# A nanobody against a GNAT family acetyltransferase

An arginine on one of the target's strands lies among aromatic side chains and a neighboring helix, with acidic loops nearby. The target is a GNAT family acetyltransferase from Pseudomonadota. None of these binders was made or assayed, so all structures and binding effects are predictions.

Target: MPELTDPLKALLSFQHALQNRMVVPRPGELDPSVLVYADRPAGEPRFTYVRLEGLKVAALVNFTPSDPFEPGIPCYGIGYAVHQNFRGQGRAQSLVKAAIAELRNGLARNGIPIFHIEAIVGADNIASQHVAAATLSPDAKPGTDQYSGVPIFQYVRKIEPR

Starting nanobody: QVQLVESGGGLVQAGGSLRLSCAASRRISSFYFMAWFRQAPGKEREFVAKIIGGSGKLTYGDSVKGRFTISRDKGKNTVYLQMDSLKPEDTAVYYCAAKAGRGYGGFLDYFDYWGQGTQVTVSS

The two are predicted to dock like this:
Amino acid sequence: MPELTDPLKALLSFQHALQNRMVVPRPGELDPSVLVYADRPAGEPRFTYVRLEGLKVAALVNFTPSDPFEPGIPCYGIGYAVHQNFRGQGRAQSLVKAAIAELRNGLARNGIPIFHIEAIVGADNIASQHVAAATLSPDAKPGTDQYSGVPIFQYVRKIEPR
Amino acid sequence: QVQLVESGGGLVQAGGSLRLSCAASRRISSFYFMAWFRQAPGKEREFVAKIIGGSGKLTYGDSVKGRFTISRDKGKNTVYLQMDSLKPEDTAVYYCAAKAGRGYGGFLDYFDYWGQGTQVTVSS
Repeated sequence: MPELTDPLKALLSFQHALQNRMVVPRPGELDPSVLVYADRPAGEPRFTYVRLEGLKVAALVNFTPSDPFEPGIPCYGIGYAVHQNFRGQGRAQSLVKAAIAELRNGLARNGIPIFHIEAIVGADNIASQHVAAATLSPDAKPGTDQYSGVPIFQYVRKIEPR
Repeated sequence: QVQLVESGGGLVQAGGSLRLSCAASRRISSFYFMAWFRQAPGKEREFVAKIIGGSGKLTYGDSVKGRFTISRDKGKNTVYLQMDSLKPEDTAVYYCAAKAGRGYGGFLDYFDYWGQGTQVTVSS
């Protein structure tokens, strides 16, 4: 059966990659406490942003290409997770805000000043809904995910030049 | 359990053509996307092509643009890779892969399902 992917798996997998020196992330240009890693696992850019507590990944945000809403304007699907030992302190919301700023900065430098960010959040995932409402859009659009068939809320934010 | 089965590999002369198939045990439109990868001995696995399940949007690796075409047949539940103007450098095991849902699965294991591969050998 189709399902929504679990962003916590990405956090734990990134932790493993970091521990084994399979990735060397770089400090963010705007916020050096944010570590940034870019790759192309399916031929298009994926951007991963993390914050550490000591040697552990405390929070992760990723962006992967998604189908555009408007011709010529790229759309990125966002995923985010906080390690269970670091929850309850606003880390997801804080990192999402910082990651969006870093992504905007990097994309503008590469000639992409306008883009959308999309979150697809399960209707039963209240914590993720609060993060998306606070960082992307207060206007959740209810629906059904076309791949998994599960109930979701869609949050869309258009990022534009200042 | 989801199964992906590649077929159509073989030996072909340089300049020739070959068509690979990837049969899925699940409706291919229910995957976020499906892709082809290849791996030559001693080299890292290389992205070849992908097709988005919903929109049908296509993406190609730089080394195969203009020579390879990914396509699908929803009725046969199959994704194809048409390979034209083949070169000895295209010699590899070709793998079919699928991502089940949107978002970010495992970081290292981005794709959820992989086939076992089919050998393509291009002689000079």

Numbering is sequential along each chain, not an antibody scheme. Each variant was built on the running best and compared with it.

## CDR3 and the target helix

G106M replaced a CDR3 glycine that grazed target K9, A10, S13 and R46. It was predicted to diminish binding greatly. The methionine packed on target S13, F14 and Y37, but binder Y32 and G54 lost hydrogen bonds, suggesting that the bulk disturbed the wider fit.

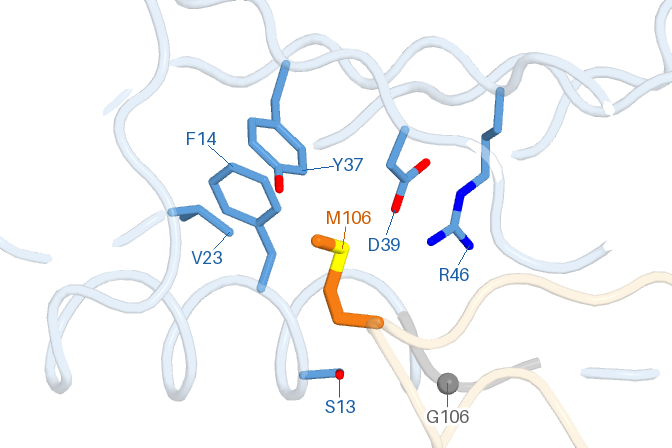
G106M near target S13, F14, Y37 and R46, with the old binder laid onto the new pose (old side chain gray, new orange, target blue). In every panel, a dashed line is a polar contact in that particular model; the text counts only contacts that most of the models share.

Y32D/T59D/R102E/G105M altered all three CDRs. Y32 had contacted target P65 and Y147, T59 had brushed G43 and E44, R102 had salt-bridged E118 and D145, and G105 had bonded to A10's backbone. Predicted binding diminished sharply, and no reliable pose emerged. Added negative charge may have repelled the target's acids, though no edit was isolated.

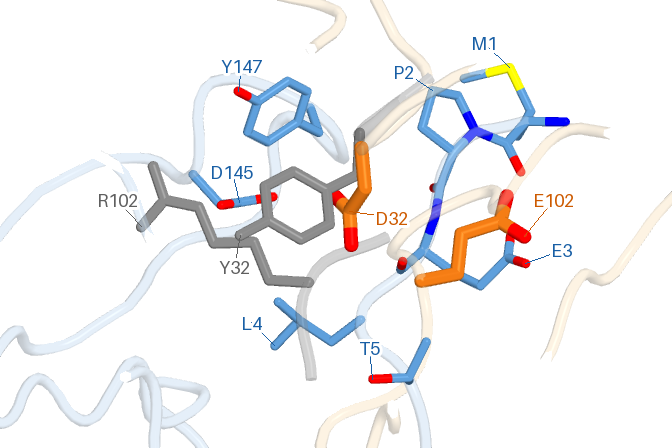
R102E and Y32D with target T5, D145 and Y147, the variant laid onto the earlier design's pose.

F107Y added a hydroxyl to a ring resting in the pocket of target S13, F14, A17, V23, Y37 and R46. This was predicted to boost binding and became the running best. The tyrosine kept much of the packing and hydrogen-bonded to target T48 and N62, which probably rewarded its polar tip.

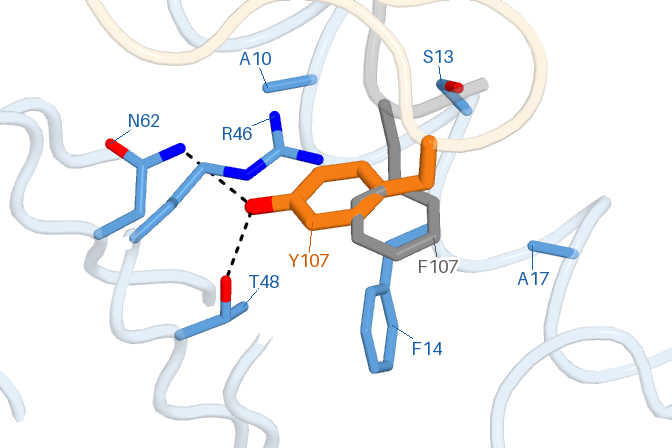
F107Y among target S13, F14, R46, T48 and N62.

Y110D removed a CDR3 ring that lay against target P41, A42 and R46. Modelled binding was much diminished. Aspartate salt-bridged R46 but packed only on P41, so the charge pair apparently could not replace the ring.

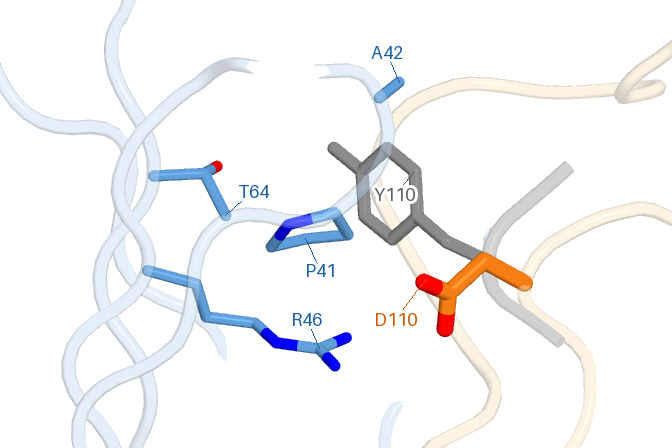
Y110D beside target P41, A42 and R46.

G105V put a branched side chain where glycine had skimmed target A10 and R46. The prediction was a steep drop in binding. Valine packed on target K9 and A10, while binder Y104 found new contacts and R102 lost target I120. The loop may need glycine's small size or flexibility here.

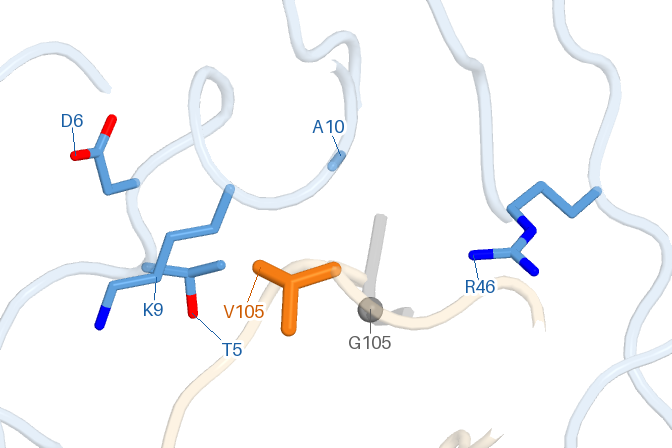
G105V near target K9, A10 and R46.

## The CDR loops and the target's acidic edge

F33W enlarged a CDR1 residue that had no lasting target contact in the running best. It was expected to diminish binding severely. Tryptophan reached target P41 and A42, but binder K50 lost its hydrogen bond to A42 and K57 its salt bridge to E44, perhaps through crowding.

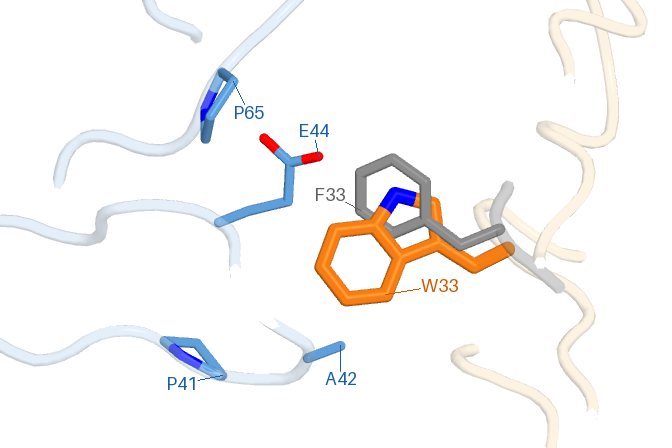
F33W beside target P41, A42 and E44.

I52R/G54S/A100S/Y107F changed three residues that grazed target Y147 (I52 also brushed D67, and G54 Q146), along with the tyrosine bonded to T48 and N62. Together they were predicted to boost binding, and all were carried forward. R52 salt-bridged target E44 and D67 and hydrogen-bonded to P65's backbone, while S54 bonded to D67 and Y147. S100 made little contact, and F107 resumed its original packing. The CDR2 polar network was a plausible cause, but this variant could not apportion credit.

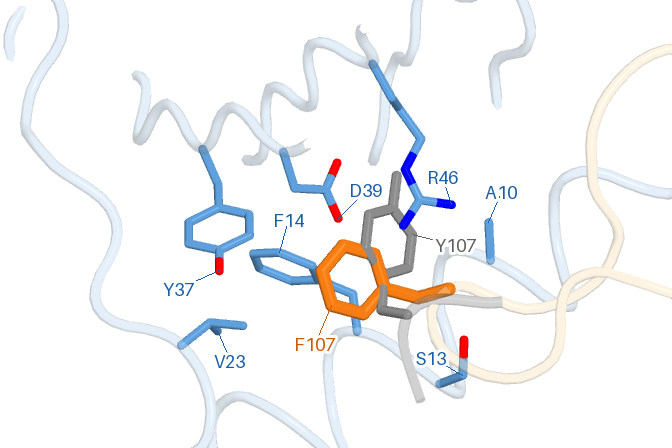
Y107F among target S13, F14, V23, Y37 and R46.

S54R replaced the serine bonded to target D67 and Y147. Binding was predicted to diminish. Arginine packed on target Q146 and Y147 without pairing with D67, suggesting that a short hydrogen-bonding side chain fitted better.

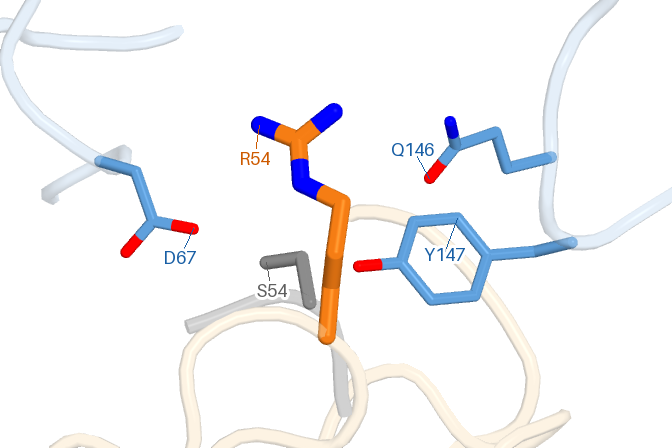
S54R near target D67, Q146 and Y147.

Y110R exchanged the tyrosine, now touching only target P41, for a positive side chain. Computed binding was diminished. Arginine held no consistent contact, and since aspartate had also fared poorly, ring packing seemed more useful here than either charge.

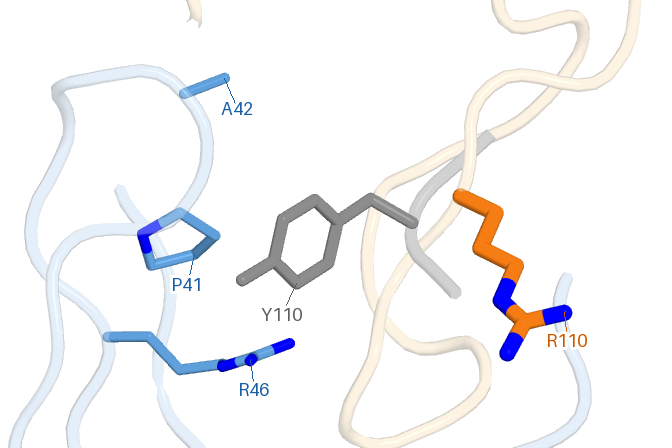
Y110R near target P41, A42 and R46.

S54R/T59V/K99I/F107S replaced residues that respectively bonded to target D67 and Y147, touched G43, bonded to T5, and filled the F14 pocket. A large loss of binding was predicted. The pose shifted, R54 paired with target E118, and the other new side chains made no stable contact. Binder R102 also lost target T5, D145 and Y147. Emptying the pocket probably contributed, although S54R had already been unfavorable alone.

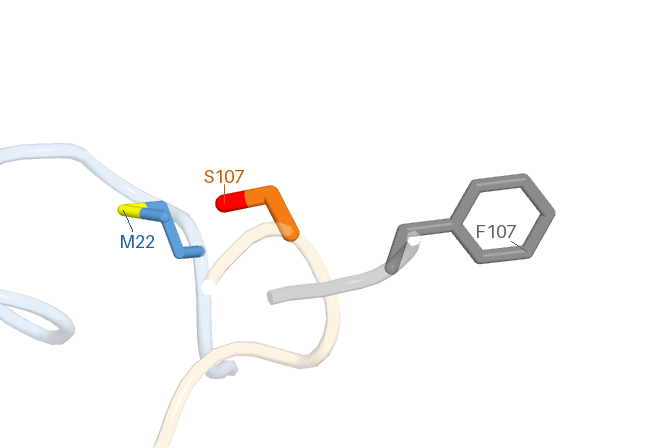
F107S with target M22, the old binder laid onto the new pose.

G53M lengthened a CDR2 residue that just reached target Y147. Predicted binding was essentially unchanged, and the edit was not kept. Methionine found no regular partner, so it probably lay clear of the interface.

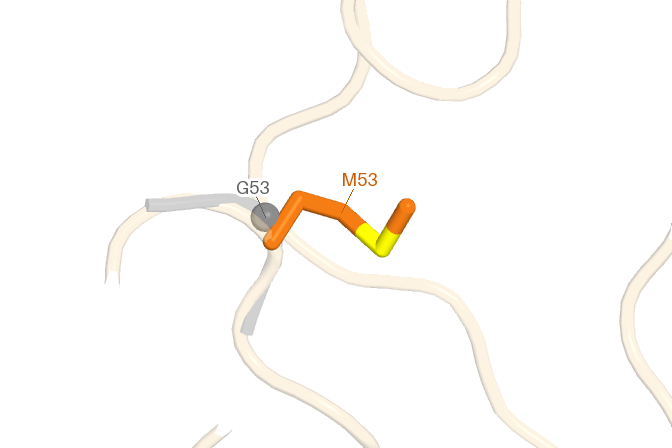
G53M, with no target residue close enough to be drawn.

R52I restored the original isoleucine in place of the arginine contacting target E44, P65, S66 and D67. It was predicted to diminish binding heavily. Isoleucine merely brushed D67 and could form neither salt bridge, supporting a major role for arginine in the earlier combined gain.

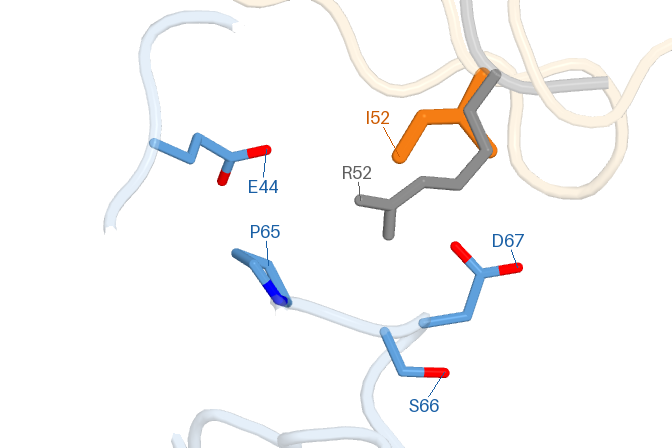
R52I facing target E44, P65, S66 and D67.

## The CDR3 base and the CDR2 contact with target E44

Y113V shrank a residue at the base of CDR3 that glanced off target M1. Modelled binding stayed about level, leaving the running best in place. Valine made no persistent contact, and gains and losses elsewhere may have canceled.

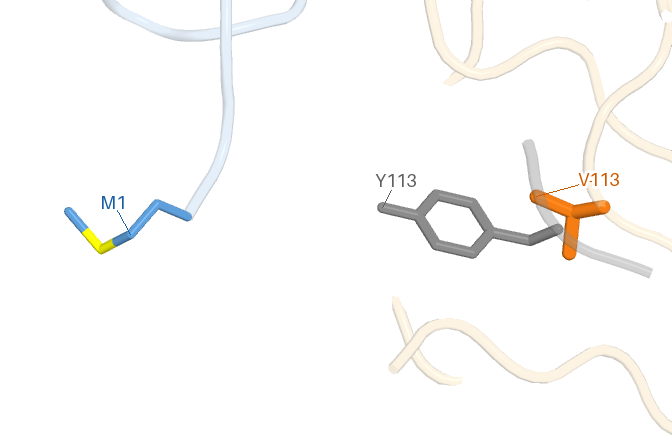
Y113V near target M1.

Y113M gave that same lightly touching position a flexible side chain. The edit was predicted to boost binding and joined the running best. Methionine had no stable target contact either. Binder R102 and Y104 gained packing on target T5, and Y104 a hydrogen bond to its backbone, while R52 lost D67. Valine had produced similar T5 packing, so the contacts did not clearly explain the gain.

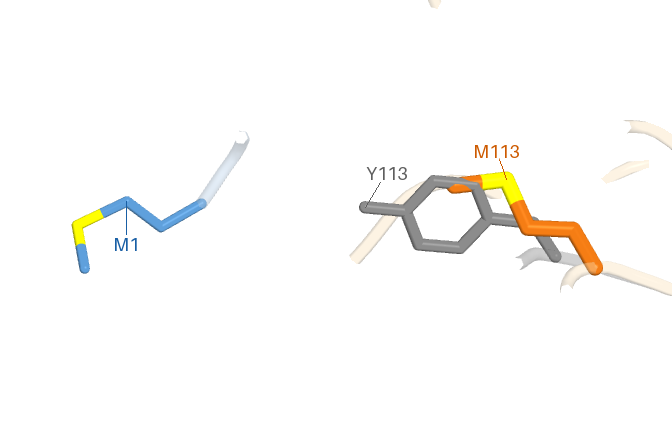
Y113M near target M1.

R52Q neutralized the side chain that still salt-bridged target E44 and bonded to P65's backbone. Expected binding diminished drastically. Glutamine only packed on target D67. As with isoleucine, the likely deficit was arginine's charge and reach.

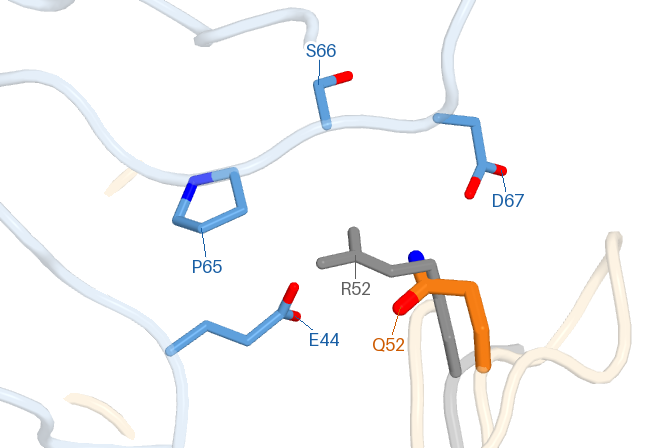
R52Q facing target E44, P65, S66 and D67.

## What the target wants

The best design carried I52R/G54S/A100S/Y113M. It had a confidently modelled interface and was predicted to bind far better than the start.

Final nanobody: QVQLVESGGGLVQAGGSLRLSCAASRRISSFYFMAWFRQAPGKEREFVAKIRGSSGKLTYGDSVKGRFTISRDKGKNTVYLQMDSLKPEDTAVYYCAAKSGRGYGGFLDYFDMWGQGTQVTVSS

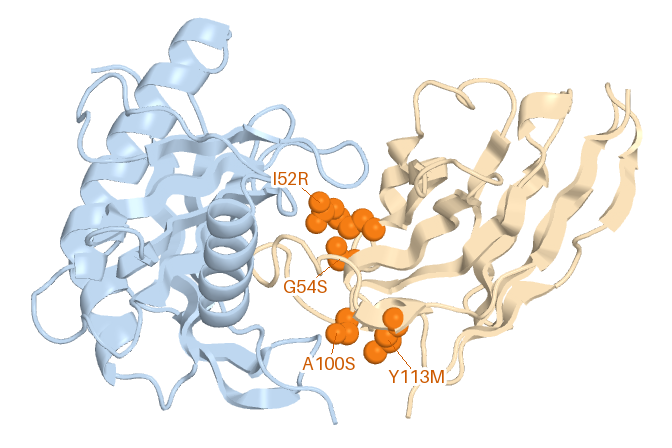
The final complex, target pale blue and binder pale orange, with side chains that differ from the start as orange spheres.

The predictions favored positive charge toward target E44, supplied by binder R52 alongside K50 and K57, and a small hydrogen-bonding residue at binder 54 facing target D67. They favored an aromatic ring at binder 107 in the pocket of target F14, Y37 and R46. Tyrosine beat phenylalanine in the starting background, but the two were never compared alone afterward. Binder Y110 on target P41 did better than either charged replacement, and R102 and Y104 held the region around target T5, with R102 also pairing with D145.

Binder positions 53 and 113 tolerated the substitutions tried, with methionine preferred at 113. The predictions argued against bulk at binder G105 and G106, tryptophan at 33, arginine at 54, neutral replacements for R52 and, less certainly, added acids facing this acidic site.